How does a small protein grip a surface that is part oily side chain, part polar backbone and part charge? Covering the oily parts is favorable, but every polar group pulled out of water needs a new partner. That is the problem posed by this archaeal Roadblock/LAMTOR2 domain-containing protein, at a site where strands and helices meet.

The target sequence is: MSMTDFKKNIIEILSQTVEAGAEGVVVVSPSGFPVLSYGAIDESDREAATVFSVSLTNLSLDEEFSNNLSFLLGKKATIGTPWISGLGFRYGGSFYIGAYVRGYSLLAVLEKVEKVSSVRAALMRSVGSIVTLFGEIAM

The starting binder, a 66-residue miniprotein, is: MEAVKKVIKELEKEIKKPISFEIEDGIIWVYIDGELATFLETEGKSEEIIAKFIRFLVNFVMSLEQ

Predicted structure:
């Protein structure tokens, strides 16, 4: 897959979340760096995405947190387990929905809180596609 | 919802800010200082698990503070 085709595919995926009602979406790599965005994303939004990514990565490596979560659920689990989907949070006066899968983070900035359900659904579909596409170019 | 009400009262004391919630269409919407702070889907979760997730989410949101 060419880099041009890769970028086109990523933007198409991200556009679905903006069409669902988000102002914009940003992708953060497992290294904690924002790598792509679509829509109305500013530096404050990129900061929020980095903080989310780093926080979730730290929790994924936190043995005490994972043990407590696993005990609660009755099975082995970490913060990256698929049932932890679409975390809503406020940062810097803006509201975000973040998804975290296999080290990748997708963050949607949301001004219209009534769109939370549709944006969350689109984001959860998108994170799987993003992880797949990044896995293809890494091979 | 007694476990949820209990954890909300505990968190209010810990963060020293008013916390409220409402339930609509299987979602718990959590407000801190009157602003939407986070949310949690309840489907497939016991009340006890929901209360523990609310504690996690509120602590997580507060840890990101601006």
């Amino acid at each position: 897959m060419s880099m041009t085709d890769f970028k086109k595919n990523i933007i198409e995926i991200l556009s679905q979340t903006v069409e669902a009602g988000a102002e914009g979406v940003v992708v953060v790599s497992p290294s904690g760096f924002p790598v792509l965005s679509y829509g109305a994303i500013d530096e404050s939004d990129r900061e929020a995405a980095t903080v989310f990514s780093v926080s979730l990565t730290n929790l994924s490596l936190d043995e005490e947190f994972s043990n407590n979560l696993s005990f609660l659920l009755g099975k082995k689990a970490t913060i990256g387990t698929p049932w932890i989907s679409g975390l809503g949070f406020r940062y810097g006066g803006s509201f975000y929905i973040g998804a975290y899968v296999r080290g990748y983070s997708l963050l949607a900035v949301l001004e219209k809180v009534e769109k939370v359900s549709s944006v969350r659904a689109a984001l959860m579909r998108s994170v799987g596609s993003i992880v797949t596409l990044f896995g293809e170019i890494a091979m | 919802m007694e476990a949820v009400k209990k954890v909300i009262k505990e968190l209010e004391k810990e963060i020293k800010k008013p916390i409220s919630f409402e339930i609509e269409d299987g979602i718990i919407w959590v407000y801190i200082d009157g602003e939407l702070a986070t949310f949690l889907e309840t489907e497939g979760k016991s009340e006890e698990i929901i209360a523990k997730f609310i504690r996690f989410l509120v602590n997580f949101v507060m840890s990101l503070e601006q």

All structures and binding effects here are computed, not measured. Each design makes its swaps in the working design, the best binder so far.

The first design changes phenylalanine 39 to alanine and lysine 52 to arginine. Phe39, on the binder's third strand, touches target Gly88, Phe95, Ile97, Val116 and Arg120, while Lys52, on its second helix, touches target Leu72. The pair is predicted to be strongly deleterious. No reliable binding arrangement emerges, plausibly because a methyl group cannot fill the space of a ring.

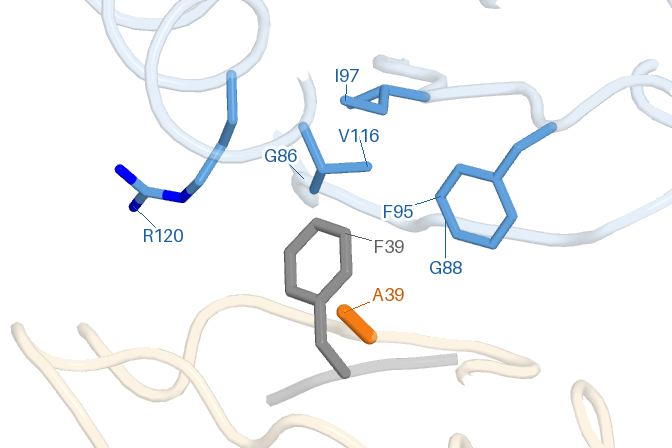
Phenylalanine 39 to alanine near target Phe95, Ile97 and Val116, with the old side chain gray, the new one orange and target residues blue. Only one of the repeated predictions is pictured each time, with dashes for its possible hydrogen bonds; some don't hold up in repeat predictions, and the text doesn't count them.

Next come phenylalanine 56 to lysine and glutamine 66 to glutamate. The helical Phe56 rests on target Phe65, and the terminal Gln66 has no steady partner. These swaps are predicted to diminish binding. The binder's placement becomes uncertain, perhaps because a charge now faces a hydrophobic surface.

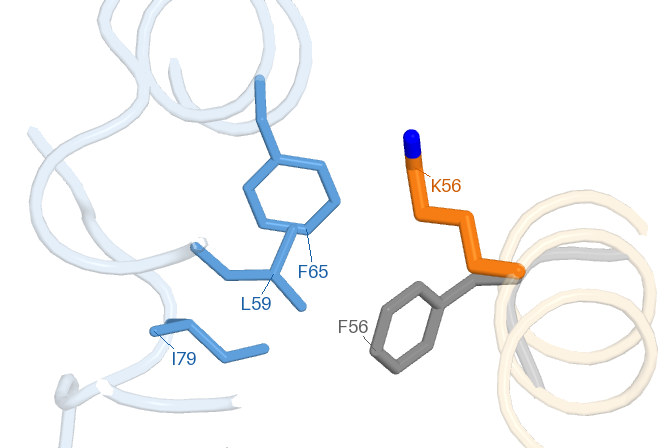
Phenylalanine 56 to lysine, overlaid on the earlier pose, with target Leu59, Phe65 and Ile79.

Another design combines phenylalanine 39 to arginine, leucine 57 to methionine and leucine 64 to phenylalanine. Phe39 occupies its largely hydrophobic patch; on the helix, Leu57 grazes target Leu87, and Leu64 meets target Val51, Phe89 and Tyr91. The combination is predicted to destabilize the complex greatly, and no dependable pose remains. Burying arginine's charge is a likely cost, though the other swaps may contribute.

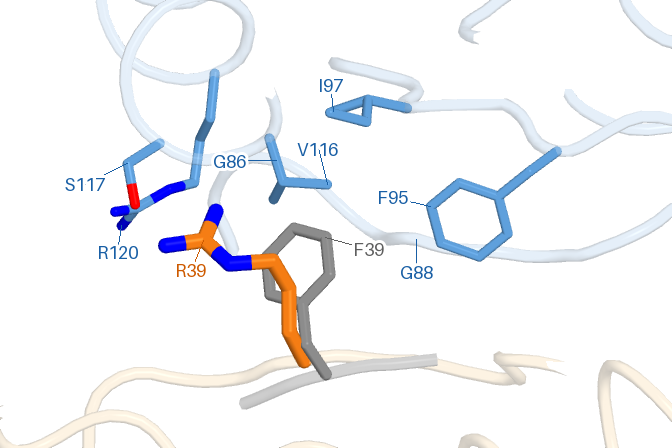
Phenylalanine 39 to arginine, overlaid on the earlier pose, with target Phe95, Ile97, Val116 and Arg120.

Changing glutamate 41 to serine alters a third-strand residue that lies against target Arg120 and forms a salt bridge with it. The swap is predicted to boost binding and enters the working design. The binder shifts, and its Ser41, Phe39 and Ala37 gain backbone hydrogen bonds to the backbones of target Gly86, Gly88 and Arg90, respectively. Some packing is lost, including binder Phe56 against target Phe65. The smaller side chain probably lets the two strands pair as in a beta sheet, which seems to outweigh the salt bridge.

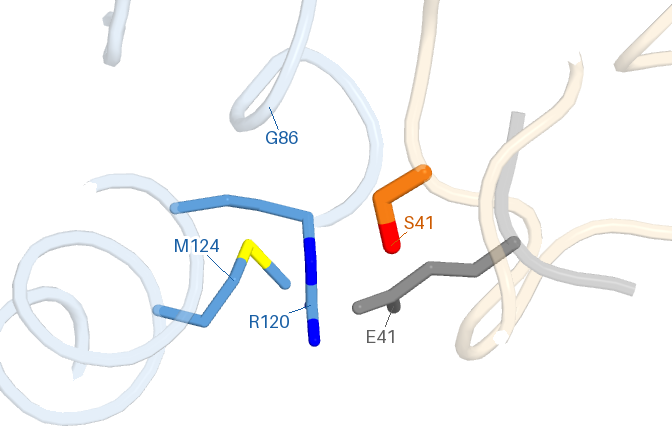
Glutamate 41 to serine, with target Gly86, Arg120 and Met124.

On this background come leucine 40 to valine and phenylalanine 53 to tyrosine. Both old residues touch target Leu87, and the helical Phe53 also reaches target Leu59, Phe65 and Ile84. The pair is predicted to be beneficial, and both swaps are kept. Tyr53 retains the ring's partners, Val40 only brushes target Gly86 and Leu87, and binder Ser46 picks up target Leu72, while a few strand contacts go. Valine's preference for strands may help, but the contacts offer no clear explanation.

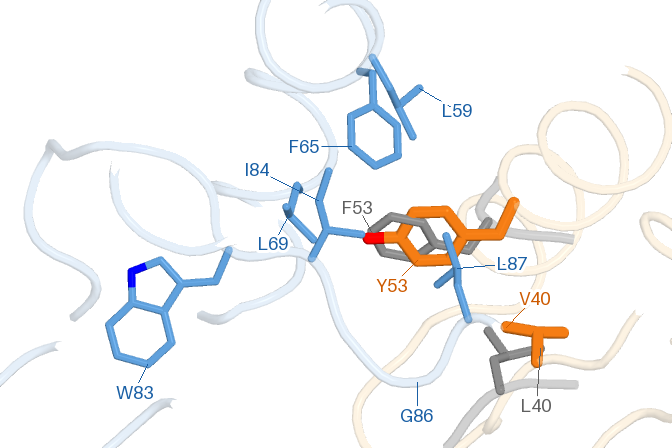
Phenylalanine 53 to tyrosine and leucine 40 to valine, with target Leu59, Phe65, Ile84 and Leu87.

Isoleucine 27 to threonine affects the binder's second strand, where Ile27 lightly touches target Val116 and Ser117. It is predicted to be very harmful, leaving no trustworthy pose. So faint a contact hardly explains this; the isoleucine may also support the binder's own fold.

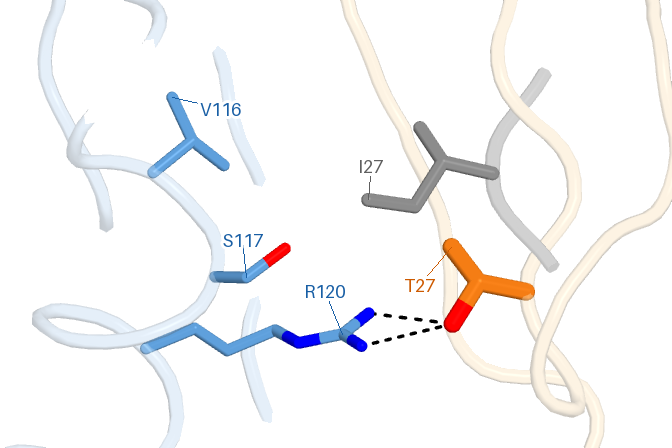
Isoleucine 27 to threonine, with target Val116, Ser117 and Arg120.

The next design changes tryptophan 29 to tyrosine, serine 41 to methionine and phenylalanine 56 to tyrosine. Trp29, on the second strand, covers target Val113 and Val116; Ser41 pairs with target Gly86; and Phe56 now sits among target Phe52, Ser55, Leu56, Leu59 and Leu87. Together the swaps are predicted to diminish binding. The binder moves, losing the three backbone pairings, and its Tyr56 lands on target Asn68 and Leu72. Tyr29 keeps target Val116, and Met41 keeps target Arg120. A long side chain at 41 may again hinder strand pairing, though it is not tested alone.

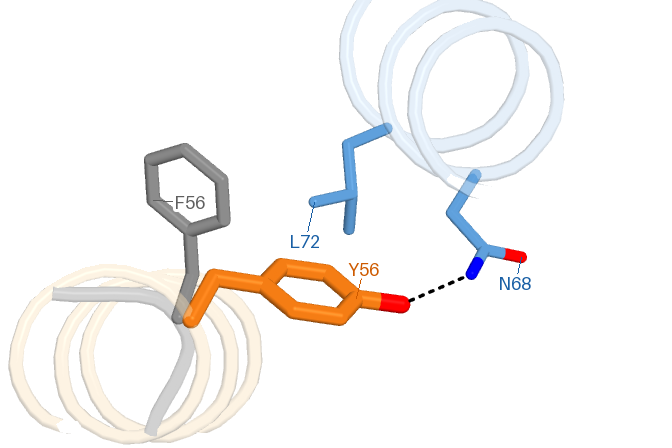
Phenylalanine 56 to tyrosine, with the old binder overlaid on the new pose, beside target Asn68 and Leu72.

Leucine 36 to tyrosine comes with leucine 64 to threonine. Leu36, on the third strand, touches target Phe95 and hydrogen-bonds through its backbone to target Arg90, while Leu64 lies on target Phe89 and Tyr91. This design is predicted to be strongly deleterious and has no convincing pose. Tyrosine may crowd one spot while threonine underfills the other.

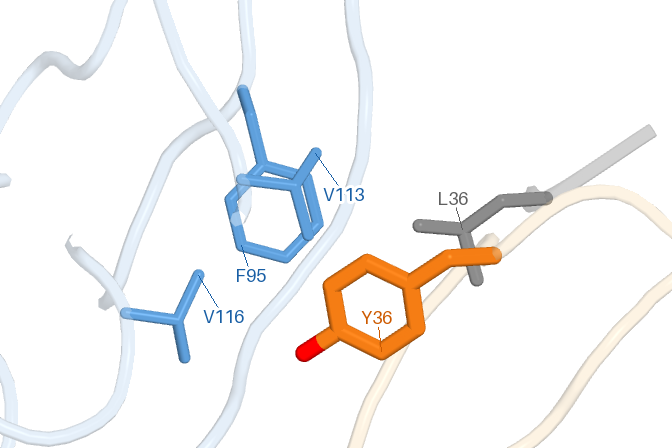
Leucine 36 to tyrosine, with target Phe95, Val113 and Val116.

Now tryptophan 29 to tyrosine appears alone, replacing the ring that spans target Val113 and Val116. It is predicted to destabilize the complex severely. Tyr29 reaches only Val116, the pose shifts, and the backbone pairings with target Gly86 and Gly88 disappear. In this sequence, at least, the broader ring seems to help hold the strands in alignment.

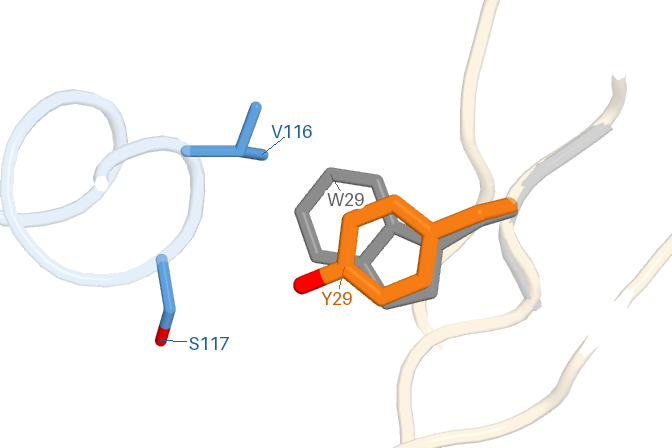
Tryptophan 29 to tyrosine, with the old binder overlaid on the new pose, beside target Val116 and Ser117.

Isoleucine 19 to leucine and isoleucine 28 to valine alter the first and second strands, at positions without steady target contacts. The pair is predicted to be neutral and is not carried forward. Neither new residue engages the target, and the fold presumably tolerates such similar side chains.

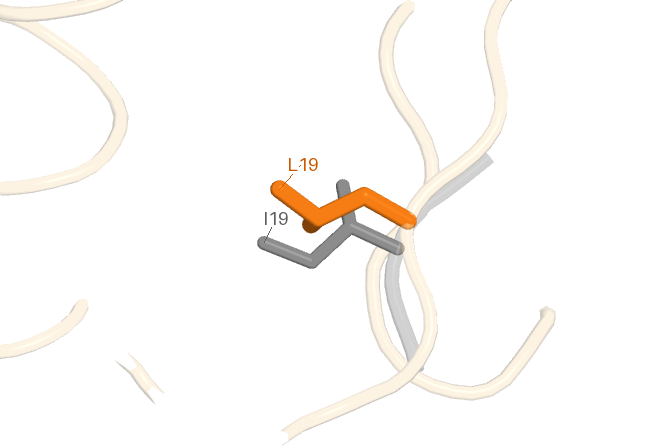
Isoleucine 19 to leucine, with no target residue near enough to draw.

Three swaps follow: leucine 36 to serine, phenylalanine 39 to tryptophan and tyrosine 53 to valine. Leu36 touches target Phe95; Phe39 meets target Gly88, Phe89, Ile97 and Val116; and Tyr53 covers target Leu59, Phe65, Ile84 and Leu87. The set is predicted to diminish binding sharply. The binder cannot be placed reliably, perhaps because two packing residues shrink while the ring at 39 outgrows its space.

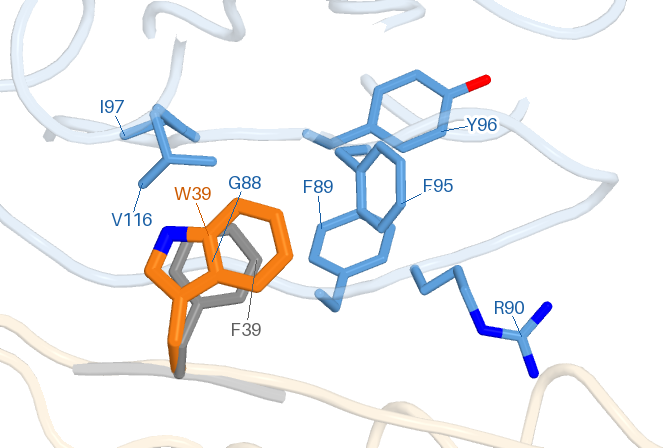
Phenylalanine 39 to tryptophan, overlaid on the earlier pose, with target Gly88, Phe89, Phe95, Ile97 and Val116.

Glutamate 35 to methionine, phenylalanine 39 to serine and leucine 57 to methionine arrive together. Glu35 forms a salt bridge with target Arg90, Phe39 sits as before, and Leu57 contacts target Phe52 and Leu87. The result is predicted to be very harmful, with no settled pose. Giving up both a charge pair and a hydrophobic ring is a plausible cause.

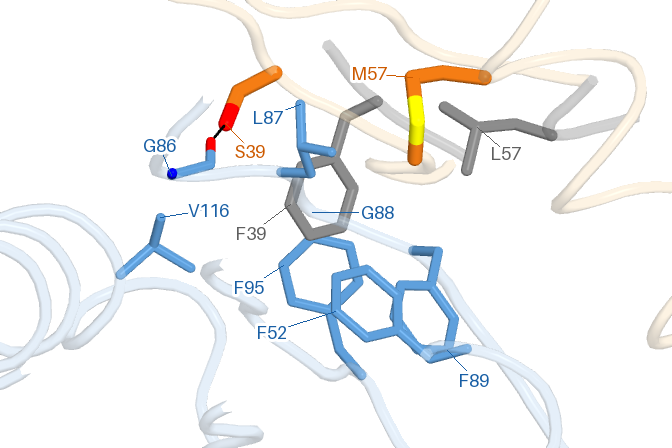
Phenylalanine 39 to serine and leucine 57 to methionine, with target Phe52, Leu87, Phe89 and Val116.

Another design changes tryptophan 29 to methionine, glutamate 35 to glutamine and phenylalanine 60 to lysine. Trp29 covers target Val113 and Val116, Glu35 pairs with target Arg90, and the helical Phe60 nestles against target Val51, Phe52, Ser55 and Phe89. It is predicted to destabilize the complex greatly. No clear arrangement survives; lysine in an oily patch is one suspect of three.

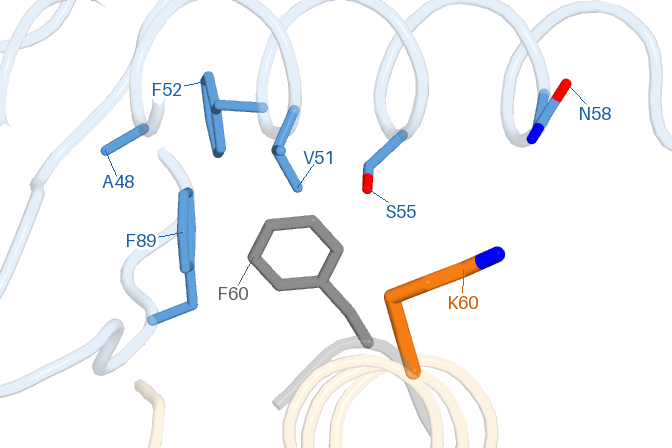
Phenylalanine 60 to lysine, with target Val51, Phe52, Ser55 and Phe89.

Phenylalanine 39 to leucine, glutamate 43 to proline and phenylalanine 60 to methionine replace two rings that touch target Phe89 and a loop residue salt-bridged to target Arg120. They are predicted to be deleterious. Leu39 keeps the backbone bond to target Gly88 and much of the packing, but Pro43 loses the bridge and Met60 holds only target Val51 and Phe89. Leucine seems a closer substitute at 39 than the others tried, and the cost may be shared among the swaps.

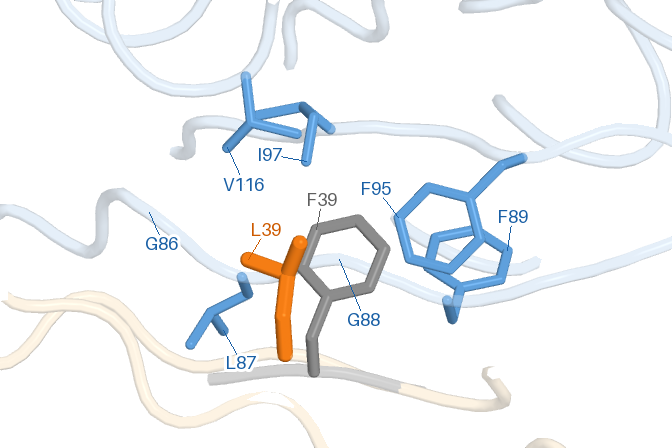
Phenylalanine 39 to leucine, with target Gly88, Phe95, Ile97 and Val116.

Near the end of the binder's second helix come valine 61 to tyrosine and leucine 64 to histidine. Both old residues touch target Phe89, and Leu64 also meets target Tyr91. The pair is predicted to be harmful. Tyr61 gains a hydrogen bond to target Arg90 and His64 touches target Val51, but that apparently does not repay the lost packing on the aromatic rings.

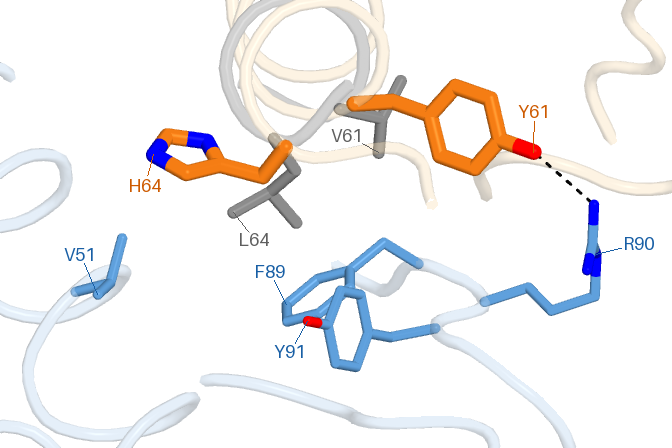
Leucine 64 to histidine and valine 61 to tyrosine, with target Val51, Phe89, Arg90 and Tyr91.

Tryptophan 29 to tyrosine returns alongside threonine 38 to alanine and isoleucine 49 to glutamate. Trp29 lies on target Val113 and Val116, Thr38 skims target Gly88 and Phe89, and the helical Ile49 touches target Phe65, Asn68, Leu69 and Leu72. The trio is predicted to stabilize the complex and joins the working design. Tyr29 and Ala38 make only glancing contacts, and Glu49 has no steady one. Elsewhere, binder Ile27, Leu36 and Phe39 gain packing on target Val116, Val113 and Phe95, respectively, as contacts with target Phe65 and Leu72 fade. Releasing one region may let another settle closer. Since Tyr29 alone is predicted to be very harmful, its effect evidently depends on one or both companions.

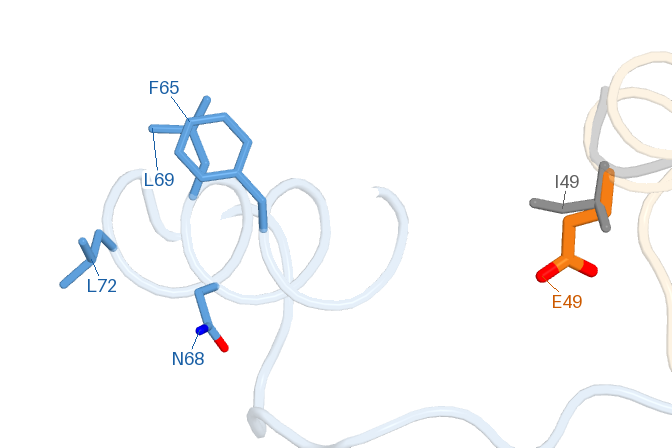
Isoleucine 49 to glutamate, with target Phe65, Asn68, Leu69 and Leu72.

This design is the best overall, and its accumulated swaps, giving Tyr29, Ala38, Val40, Ser41, Glu49 and Tyr53, are predicted to boost binding greatly over the start.

Its sequence is: MEAVKKVIKELEKEIKKPISFEIEDGIIYVYIDGELAAFVSTEGKSEEEIAKYIRFLVNFVMSLEQ

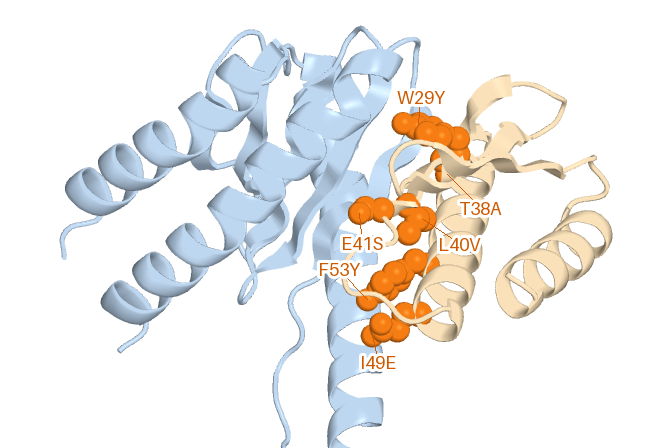
The whole final complex, with the target pale blue, the binder pale orange and side chains that differ from the start as orange spheres.

The predictions favor a binder whose strand pairs with the target's, joining the backbone at positions 37, 39 and 41 to target Arg90, Gly88 and Gly86, with a small residue such as serine at 41. Beside it, they favor well-fitted hydrophobic side chains: Phe39 against target Phe95, Ile97 and Val116, supported by the aliphatic Ile27 and Leu36. The binder's helix is best served by rings at 53, 56 and 60 and leucines at 57 and 64, covering target Phe52, Leu59, Leu87, Phe89 and Tyr91. Polar partners complete the modelled interface, with binder Glu35 and Glu43 meeting target Arg90 and Arg120, and binder Lys52 and Tyr53 meeting target Glu63.

The predictions argue against charged, much smaller or oversized residues at these hydrophobic positions, although most of that evidence comes from combined swaps. They also caution against keeping a salt bridge at the expense of strand pairing, putting a polar residue at 27, or shrinking the ring at 29 in isolation.